A protein surface that sets an aromatic ring among charged side chains and exposed backbone poses a mixed chemical problem: a binder must shield the ring from water while supplying partners for the polar groups it covers. The surface here belonged to asparaginyl-tRNA synthetase from Gammaproteobacteria, and the binder was a 117-residue nanobody. All structures and outcomes were computed, and none was tested by experiment.

Target sequence: MSVVPVADVLQGRVAVDSEVTVRGWVRTRRDSKAGISFLAVYDGSCFDPVQAVINNSLPNYNEDVLRLTTGCSVIVTGKVVASPGQGQSFEIQATTVEVTGWVEDPDNLSDGGKTPQYRISA

Starting nanobody: QLQLVESGGGLVQAGGSLRLSCTASGSTAKMGWFRQGPGKEREFVAVIAVSDGFTYYVDSVKGRFTISRDNAKNTLYLQMNSLKSEDTAVYYCAARLATSPGDPIYWGKGTRVTVSS

This is the structural model for those sequences.
Amino acid sequence: MSVVPVADVLQGRVAVDSEVTVRGWVRTRRDSKAGISFLAVYDGSCFDPVQAVINNSLPNYNEDVLRLTTGCSVIVTGKVVASPGQGQSFEIQATTVEVTGWVEDPDNLSDGGKTPQYRISA
Amino acid sequence: QLQLVESGGGLVQAGGSLRLSCTASGSTAKMGWFRQGPGKEREFVAVIAVSDGFTYYVDSVKGRFTISRDNAKNTLYLQMNSLKSEDTAVYYCAARLATSPGDPIYWGKGTRVTVSS
Repeated sequence: MSVVPVADVLQGRVAVDSEVTVRGWVRTRRDSKAGISFLAVYDGSCFDPVQAVINNSLPNYNEDVLRLTTGCSVIVTGKVVASPGQGQSFEIQATTVEVTGWVEDPDNLSDGGKTPQYRISA
Repeated sequence: QLQLVESGGGLVQAGGSLRLSCTASGSTAKMGWFRQGPGKEREFVAVIAVSDGFTYYVDSVKGRFTISRDNAKNTLYLQMNSLKSEDTAVYYCAARLATSPGDPIYWGKGTRVTVSS
């Protein structure tokens, strides 16, 4: 299992169809009616987050993925694929999403002077 | 064409502070800083999203550097505190217009920062 920087995925340094792991923080999450969530993950390696595509078939989808907010710490493993979106050459089709830290106040969280960490509230 | 003009570089002793500025000639959706040290590749330093002010940093500068932006002046700042010799680099302002995700990153010409011991 290869842990790589987000930058390496976005710059095409990782072969398409290879499985990789990225570690980082949630920038955004968008959920579709088709049972797919799109998780933007940054790790401080580059200018842009990488998109992780997450199917609702993941065992922890309802308990974890749907609760993710900006700043939560995650480990995402999945297959690198070409992305049809402009400015996003590659994305990760997630096979696992592990939450390693939750955020208590997501509306005001910024990485500017704070380090998001896994925390269990109270 | 978007133009980015950096300023504020200079010579500073280790432990000192500098504030870099970058003025953009037009609207941007995302601005940030990169740097290139002697014999090294250009590396990401920090980014700010214009719409919501979200920021993040490369690990080596967290807690020491602060990115900010003055929306009215279209000016990006990098406050660099507790400077170390490894922070010596040419610092580049970067911006993306991002009305399309495929838009290129625009670069300034850079401003030199030298941290002496």

Residues are numbered sequentially along each chain, without an antibody numbering scheme. In the starting model, the binder's Lys30, Phe34, Phe44, Val47, Arg96 and Ile105 gathered around target Phe47, with Lys30 and Arg96 also forming salt bridges to target Asp48. Binder Asp52, Phe54 and Tyr56 covered the region around target Arg27 and Tyr42. Each variant was made from, and compared with, the best design so far, called the incumbent.

Modeling suggested that, with isoleucine in place of Met31, arginine in place of Phe54 and serine in place of Gly102, the binder lost much of its affinity. No reliable complex emerged. Met31 and Gly102 had only grazed the target, whereas Phe54 had rested against target Arg27, Tyr42 and Thr70. Repulsion between the two arginines was a plausible, though unisolated, cause.

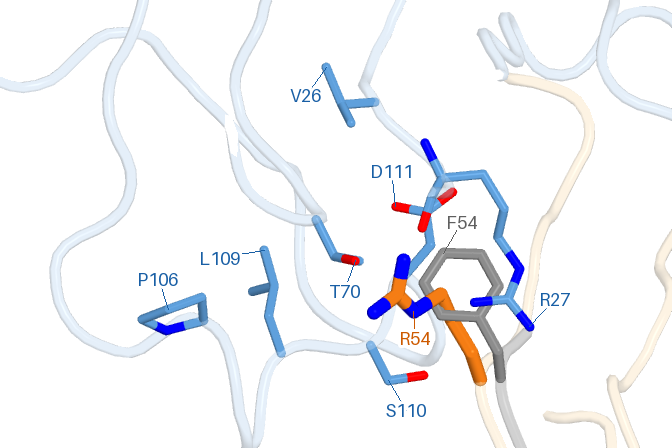
Arginine (orange) in place of Phe54 (gray), overlaid on the incumbent's pose near target Arg27 and Thr70 (blue). These views use one predicted model apiece and draw its polar contacts as dashes; the text goes by what most predictions agree on, which may be fewer bonds.

Given threonine in place of Lys30, alanine in place of Gly32 and aspartate in place of Tyr56, the binder was expected to bind far worse. It could not be placed with confidence. Tyr56 had hydrogen-bonded to the backbone of target Cys46, Phe47 and Asp48. Aspartate probably fell short of that loop, and it added negative charge just as target Asp48 lost its lysine partner.

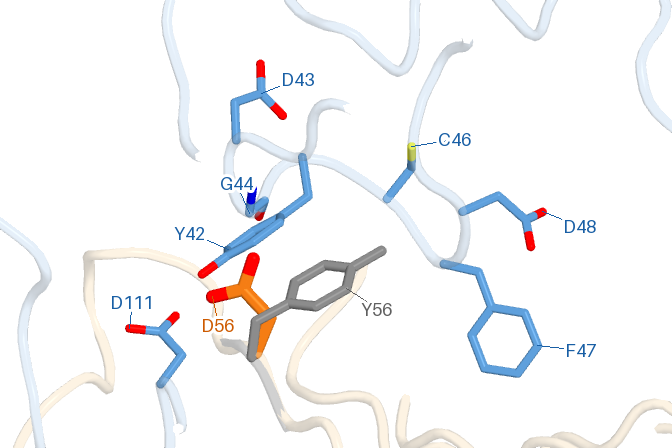
Aspartate in place of Tyr56, overlaid on the incumbent's pose near target Tyr42, Cys46, Phe47 and Asp48.

Glycine in place of Met31, aspartate in place of Phe54 and alanine in place of Gly102 brought a large predicted loss in complex formation. No dependable pose remained. Although aspartate could in principle pair with target Arg27, it lacked the broad packing face of the phenyl ring.

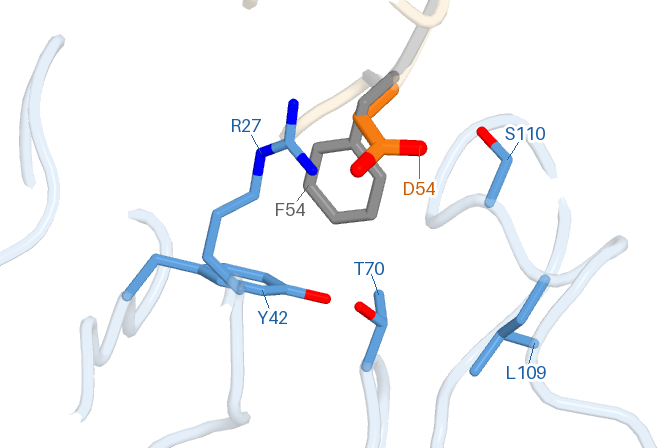
Aspartate in place of Phe54, overlaid on the incumbent's pose near target Arg27, Tyr42 and Thr70.

With isoleucine in place of Met31 and tyrosine in place of Gly32, predicted binding was far weaker than the incumbent's. Both original residues had lain at the fringe of target Phe47. Tyrosine may have crowded the space for that ring, but the new complex was too uncertain to show this.

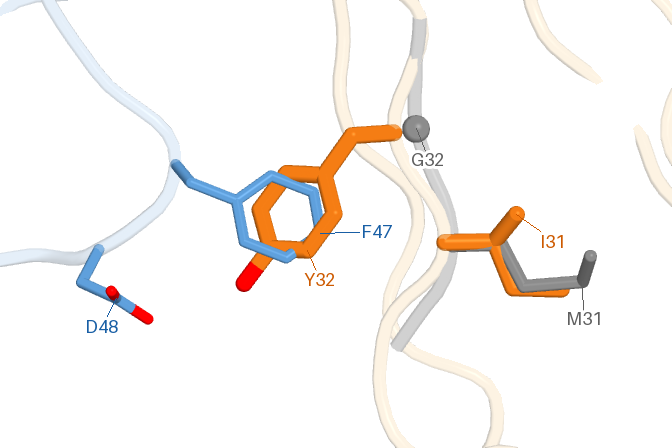
Tyrosine in place of Gly32 and isoleucine in place of Met31, overlaid on the incumbent's pose near target Phe47 and Asp48.

Next to the incumbent, the variant with tryptophan in place of Val47 and methionine in place of Phe54 was predicted to bind far worse. It found no convincing orientation. The compact valine had fitted against target Phe47, where an indole may have been too large, and the loss of the Phe54 ring could also have contributed.

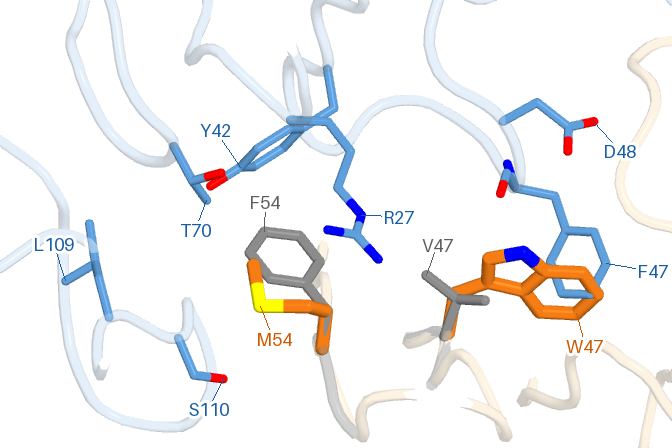
Methionine in place of Phe54 and tryptophan in place of Val47, overlaid on the incumbent's pose near target Arg27, Tyr42 and Phe47.

The variant with leucine in place of Lys30 and asparagine in place of Pro101 greatly underperformed the incumbent in modeled binding. Its placement was unresolved. Pro101 had merely brushed target Gln86, but Lys30 had paired with target Asp48 and hydrogen-bonded to the backbone of target Phe47. Leucine could imitate lysine's hydrocarbon stem, but it offered no substitute for the charged tip.

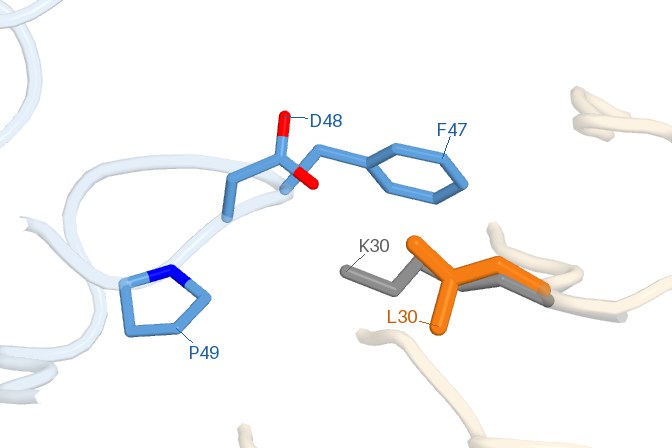
Leucine in place of Lys30, overlaid on the incumbent's pose near target Phe47, Asp48 and Pro49.

Modeling suggested that aspartate in place of Met31 and serine in place of Pro101 cost the binder much of its affinity. No trustworthy complex was obtained. Both original residues had made only marginal contact, so the contacts did not explain the loss.

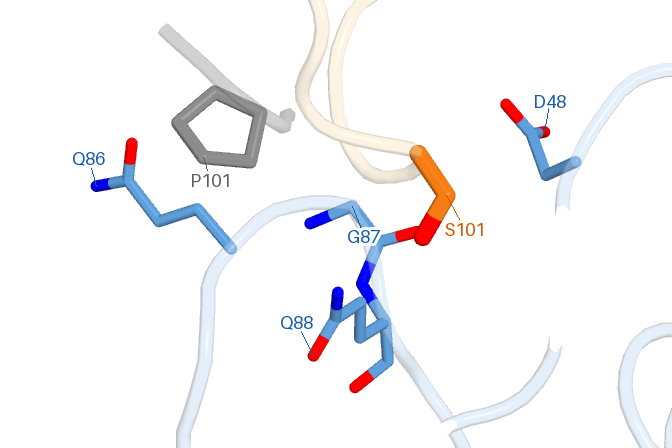
Serine in place of Pro101, overlaid on the incumbent's pose near target Gln86, Gly87 and Gln88.

Given isoleucine in place of Val47 and threonine in place of Ser100, the binder was expected to bind far worse. Valine had lain against target Phe47, and serine had hydrogen-bonded to target Gln86. Each mutation added just one carbon, yet no reliable pose survived, suggesting a tight steric or conformational limit at one or both positions.

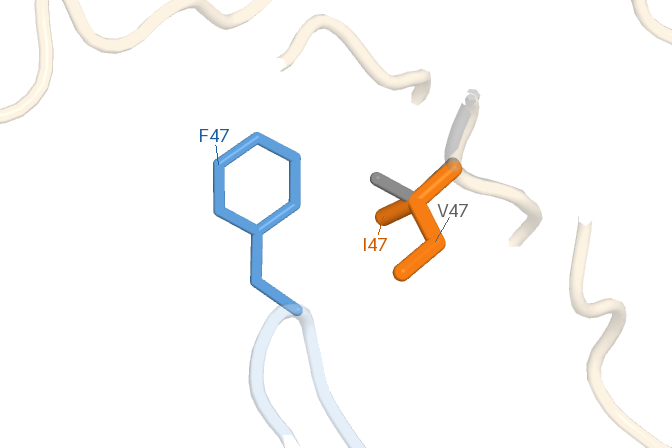
Isoleucine in place of Val47, overlaid on the incumbent's pose beside target Phe47.

The computed consequence of tryptophan in place of Phe54 and lysine in place of Ser100 was a large loss of binding. The complex became uncertain. Tryptophan preserved aromatic character but may have fitted poorly against target Arg27, Tyr42 and Thr70, while lysine was unlikely to reproduce serine's short link to target Gln86.

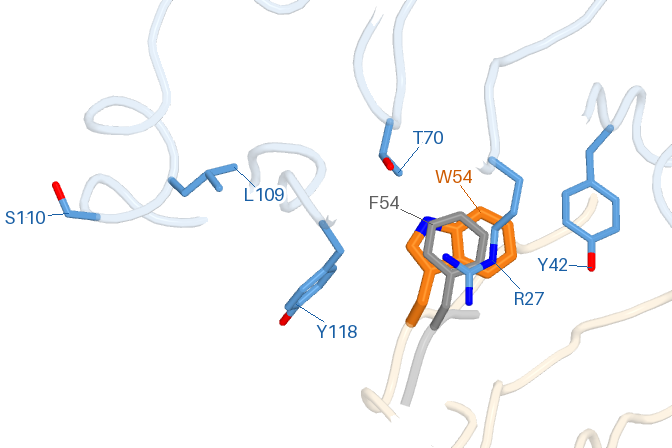
Tryptophan in place of Phe54, near target Arg27, Tyr42, Thr70 and Tyr118.

With aspartate in place of Met31, proline in place of Val47 and tyrosine in place of Ala94, predicted binding was far weaker. All three positions had bordered target Phe47, though only the valine packed firmly. Added charge, a strand disturbed by proline or added bulk could each have explained the absence of a credible pose.

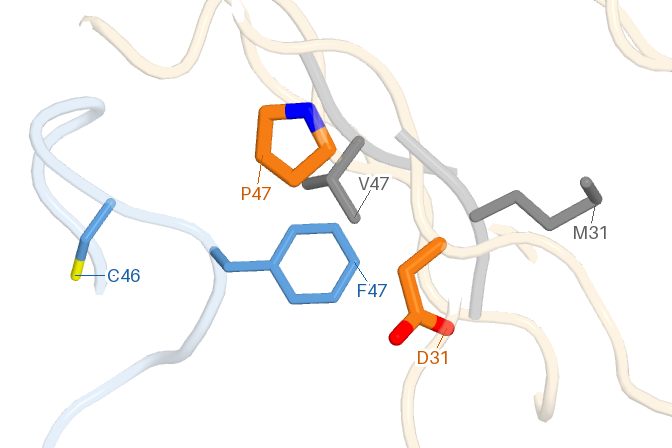
Proline in place of Val47 and aspartate in place of Met31, overlaid on the incumbent's pose near target Cys46 and Phe47.

Next to the incumbent, the variant with isoleucine in place of Gly32, threonine in place of Asp52 and arginine in place of Ser100 was predicted to bind far worse. It had no well-defined placement. Neutral threonine could not maintain the salt bridge to target Arg27, and the other mutations added bulk near target Phe47 and Gln86, so the blame could not be apportioned.

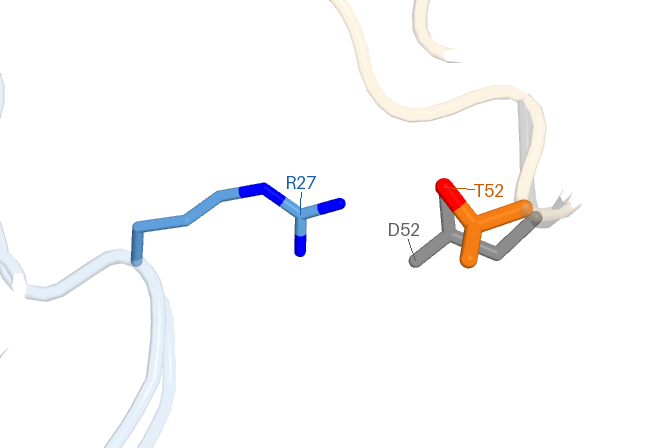
Threonine in place of Asp52, overlaid on the incumbent's pose beside target Arg27.

The variant with glutamate in place of Ala49 outperformed the incumbent in modeled binding. Alanine had scarcely reached target Arg27, whereas the longer, negatively charged glutamate formed a salt bridge with it. A guanidinium group can engage several carboxylates, so glutamate could plausibly work alongside binder Asp52. The gain belonged to this single mutation, which was carried forward.

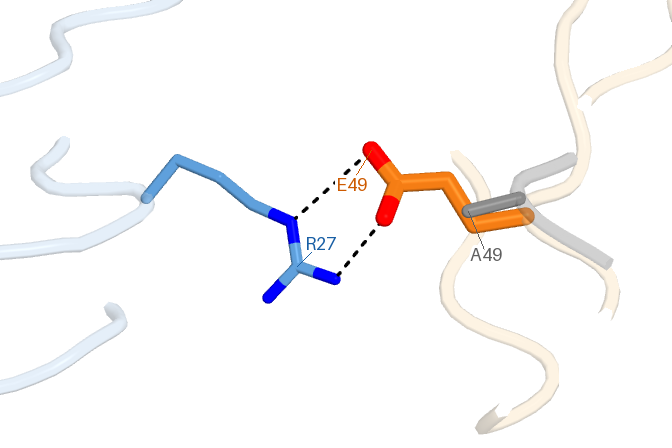
Glutamate in place of Ala49, beside target Arg27.

Modeling suggested that, with asparagine in place of Arg96, the new incumbent lost much of its affinity. Arginine had both lain against target Phe47 and paired with target Asp48. The short, neutral asparagine presumably could do neither, and the binder was no longer placed reliably.

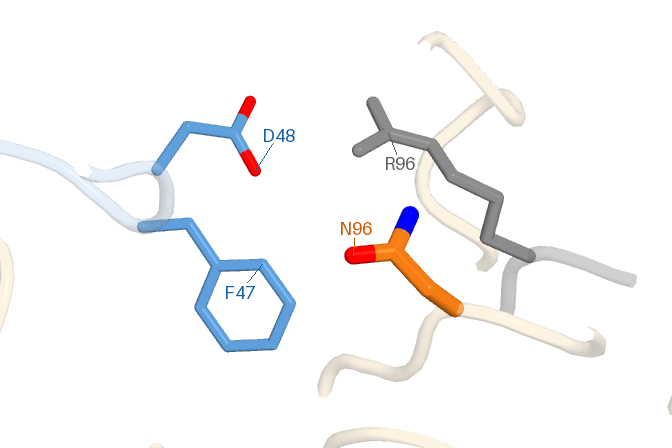
Asparagine in place of Arg96, near target Phe47 and Asp48.

Given alanine in place of Thr55 and threonine in place of Ala98, the binder was expected to bind better. Thr55 had hydrogen-bonded to the backbone of target Gly112; alanine instead sat against target Asp111 and made a backbone-to-backbone hydrogen bond with it. Binder position 98 had no persistent contact before or after, although an indirect effect on its loop remained possible. Both mutations were kept.

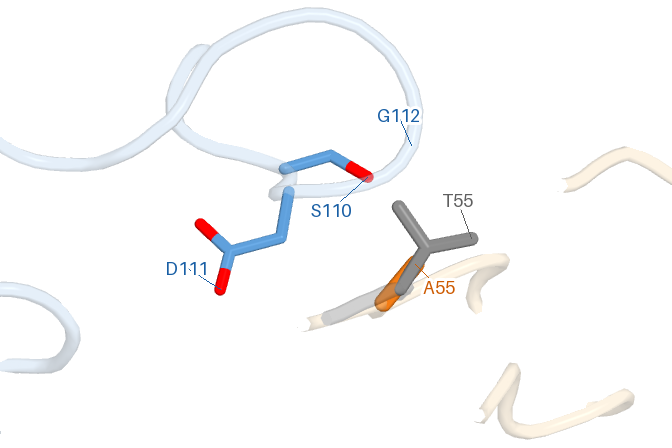
Alanine in place of Thr55, near target Ser110, Asp111 and Gly112.

Isoleucine in place of Pro101, serine in place of Gly102 and leucine in place of Ile105 brought a predicted gain in complex formation. In the incumbent, proline had rested on target Gly87 and Gln88. Isoleucine kept those contacts and extended to target Leu10 and Asp48, probably burying more nonpolar surface. Serine, like glycine, only skimmed target Gly87, and leucine retained the contact with target Phe47. None was tested alone, and all three passed into the incumbent.

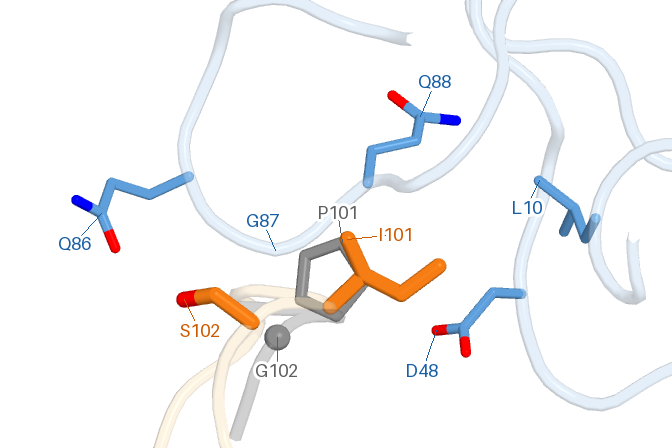
Isoleucine in place of Pro101 and serine in place of Gly102, near target Leu10, Asp48, Gly87 and Gln88.

With leucine in place of Gly32, alanine in place of Tyr56 and threonine in place of Ile101, predicted binding was far weaker than the incumbent's. No secure pose was found. Alanine lacked the ring that had covered target Tyr42 and Gly44, as well as its hydroxyl. Crowding near target Phe47 and poorer packing against target Leu10 may have compounded the loss.

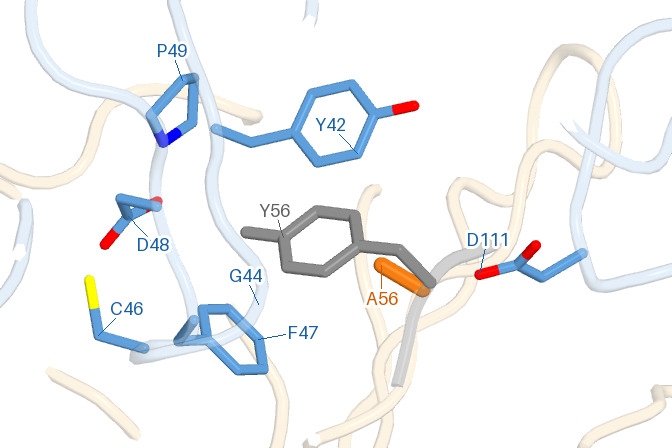
Alanine in place of Tyr56, overlaid on the incumbent's pose near target Tyr42, Gly44, Cys46 and Phe47.

Next to the incumbent, the variant with threonine in place of Ala55 and isoleucine in place of Leu105 was predicted to bind worse. Both mutations restored starting residues, and the pose shifted. Ala55 had no lasting contact in this incumbent, threonine only brushed target Thr115, and either residue at binder position 105 met target Phe47. The contacts thus explained little, and the earlier link to target Asp111 appeared dispensable.

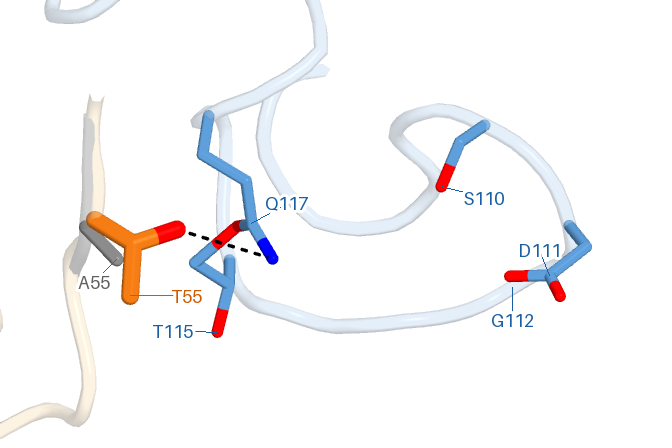
Threonine in place of Ala55, near target Asp111, Gly112 and Thr115.

The variant with arginine in place of Gly32, serine in place of Ala55 and glutamine in place of Tyr56 fell far short of the incumbent in modeled binding. Its orientation was indeterminate. Glutamine could form hydrogen bonds but lacked tyrosine's rigid reach toward the target backbone, and arginine may have intruded on target Phe47.

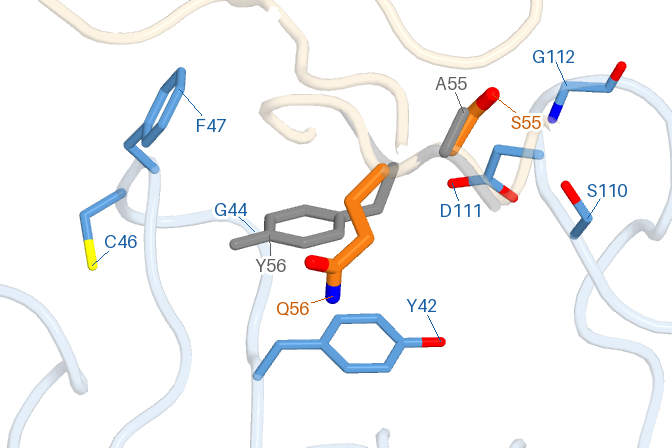
Glutamine in place of Tyr56 and serine in place of Ala55, overlaid on the incumbent's pose near target Tyr42, Cys46, Phe47 and Asp111.

Modeling suggested that, with methionine in place of Phe54, the binder lost much of its affinity. Methionine still met target Arg27 and Thr70 but exchanged target Tyr42 for Tyr118, and the pose shifted. Binder Lys30 and Glu49 now hydrogen-bonded to target Tyr42, and binder Val47 lay against it. Meanwhile binder Tyr56 lost its packing against target Gly44 and its hydrogen bonds to the backbone of target Cys46 and Phe47. The phenyl ring therefore seemed to hold the wider interface in register.

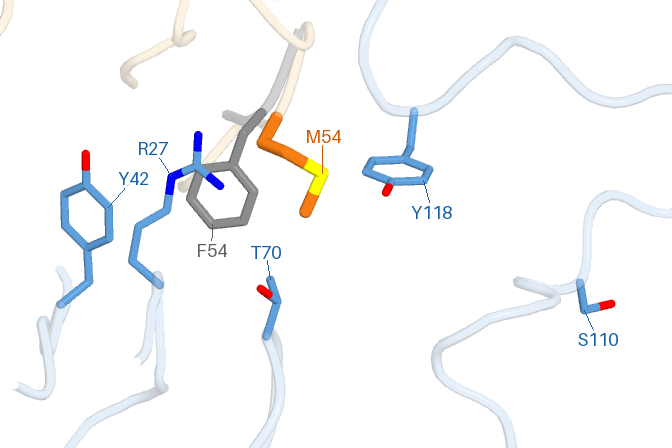
Methionine in place of Phe54, near target Arg27, Tyr42, Thr70 and Tyr118.

The best design overall carried Glu49, Ala55, Thr98, Ile101, Ser102 and Leu105. It was predicted to bind far better than the starting nanobody, and its interface was modeled with confidence.

Final nanobody: QLQLVESGGGLVQAGGSLRLSCTASGSTAKMGWFRQGPGKEREFVAVIEVSDGFAYYVDSVKGRFTISRDNAKNTLYLQMNSLKSEDTAVYYCAARLTTSISDPLYWGKGTRVTVSS

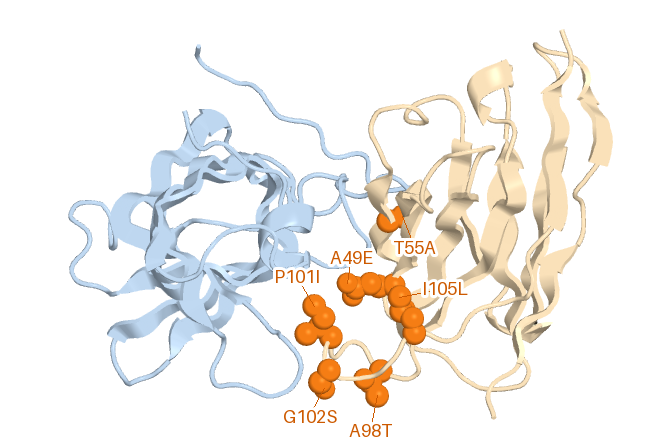
The final complex, with the target in pale blue, the binder in pale orange and the side chains that differ from the start as orange spheres.

The predictions favored a binder that enclosed target Phe47 with the nonpolar Phe34, Phe44, Val47 and Leu105, together with the long, basic Lys30 and Arg96, which also paired with target Asp48. They favored acidic side chains at binder positions 49 and 52 for target Arg27, phenylalanine at 54 against target Arg27, Tyr42 and Thr70, and tyrosine at 56 to meet the target backbone from Cys46 to Asp48. Binder Ala55 and the nonpolar Ile101, which reached target Leu10, were favored only as parts of combinations; the evidence was most direct for binder Glu49, Phe54 and Arg96.

The clearest changes to avoid in the binder were giving up the length and charge of Arg96 and replacing the ring of Phe54. On the weaker evidence of combined mutations, the predictions also disfavored replacing Lys30 or Tyr56, and enlarging Gly32 or Val47 beside the target's aromatic ring.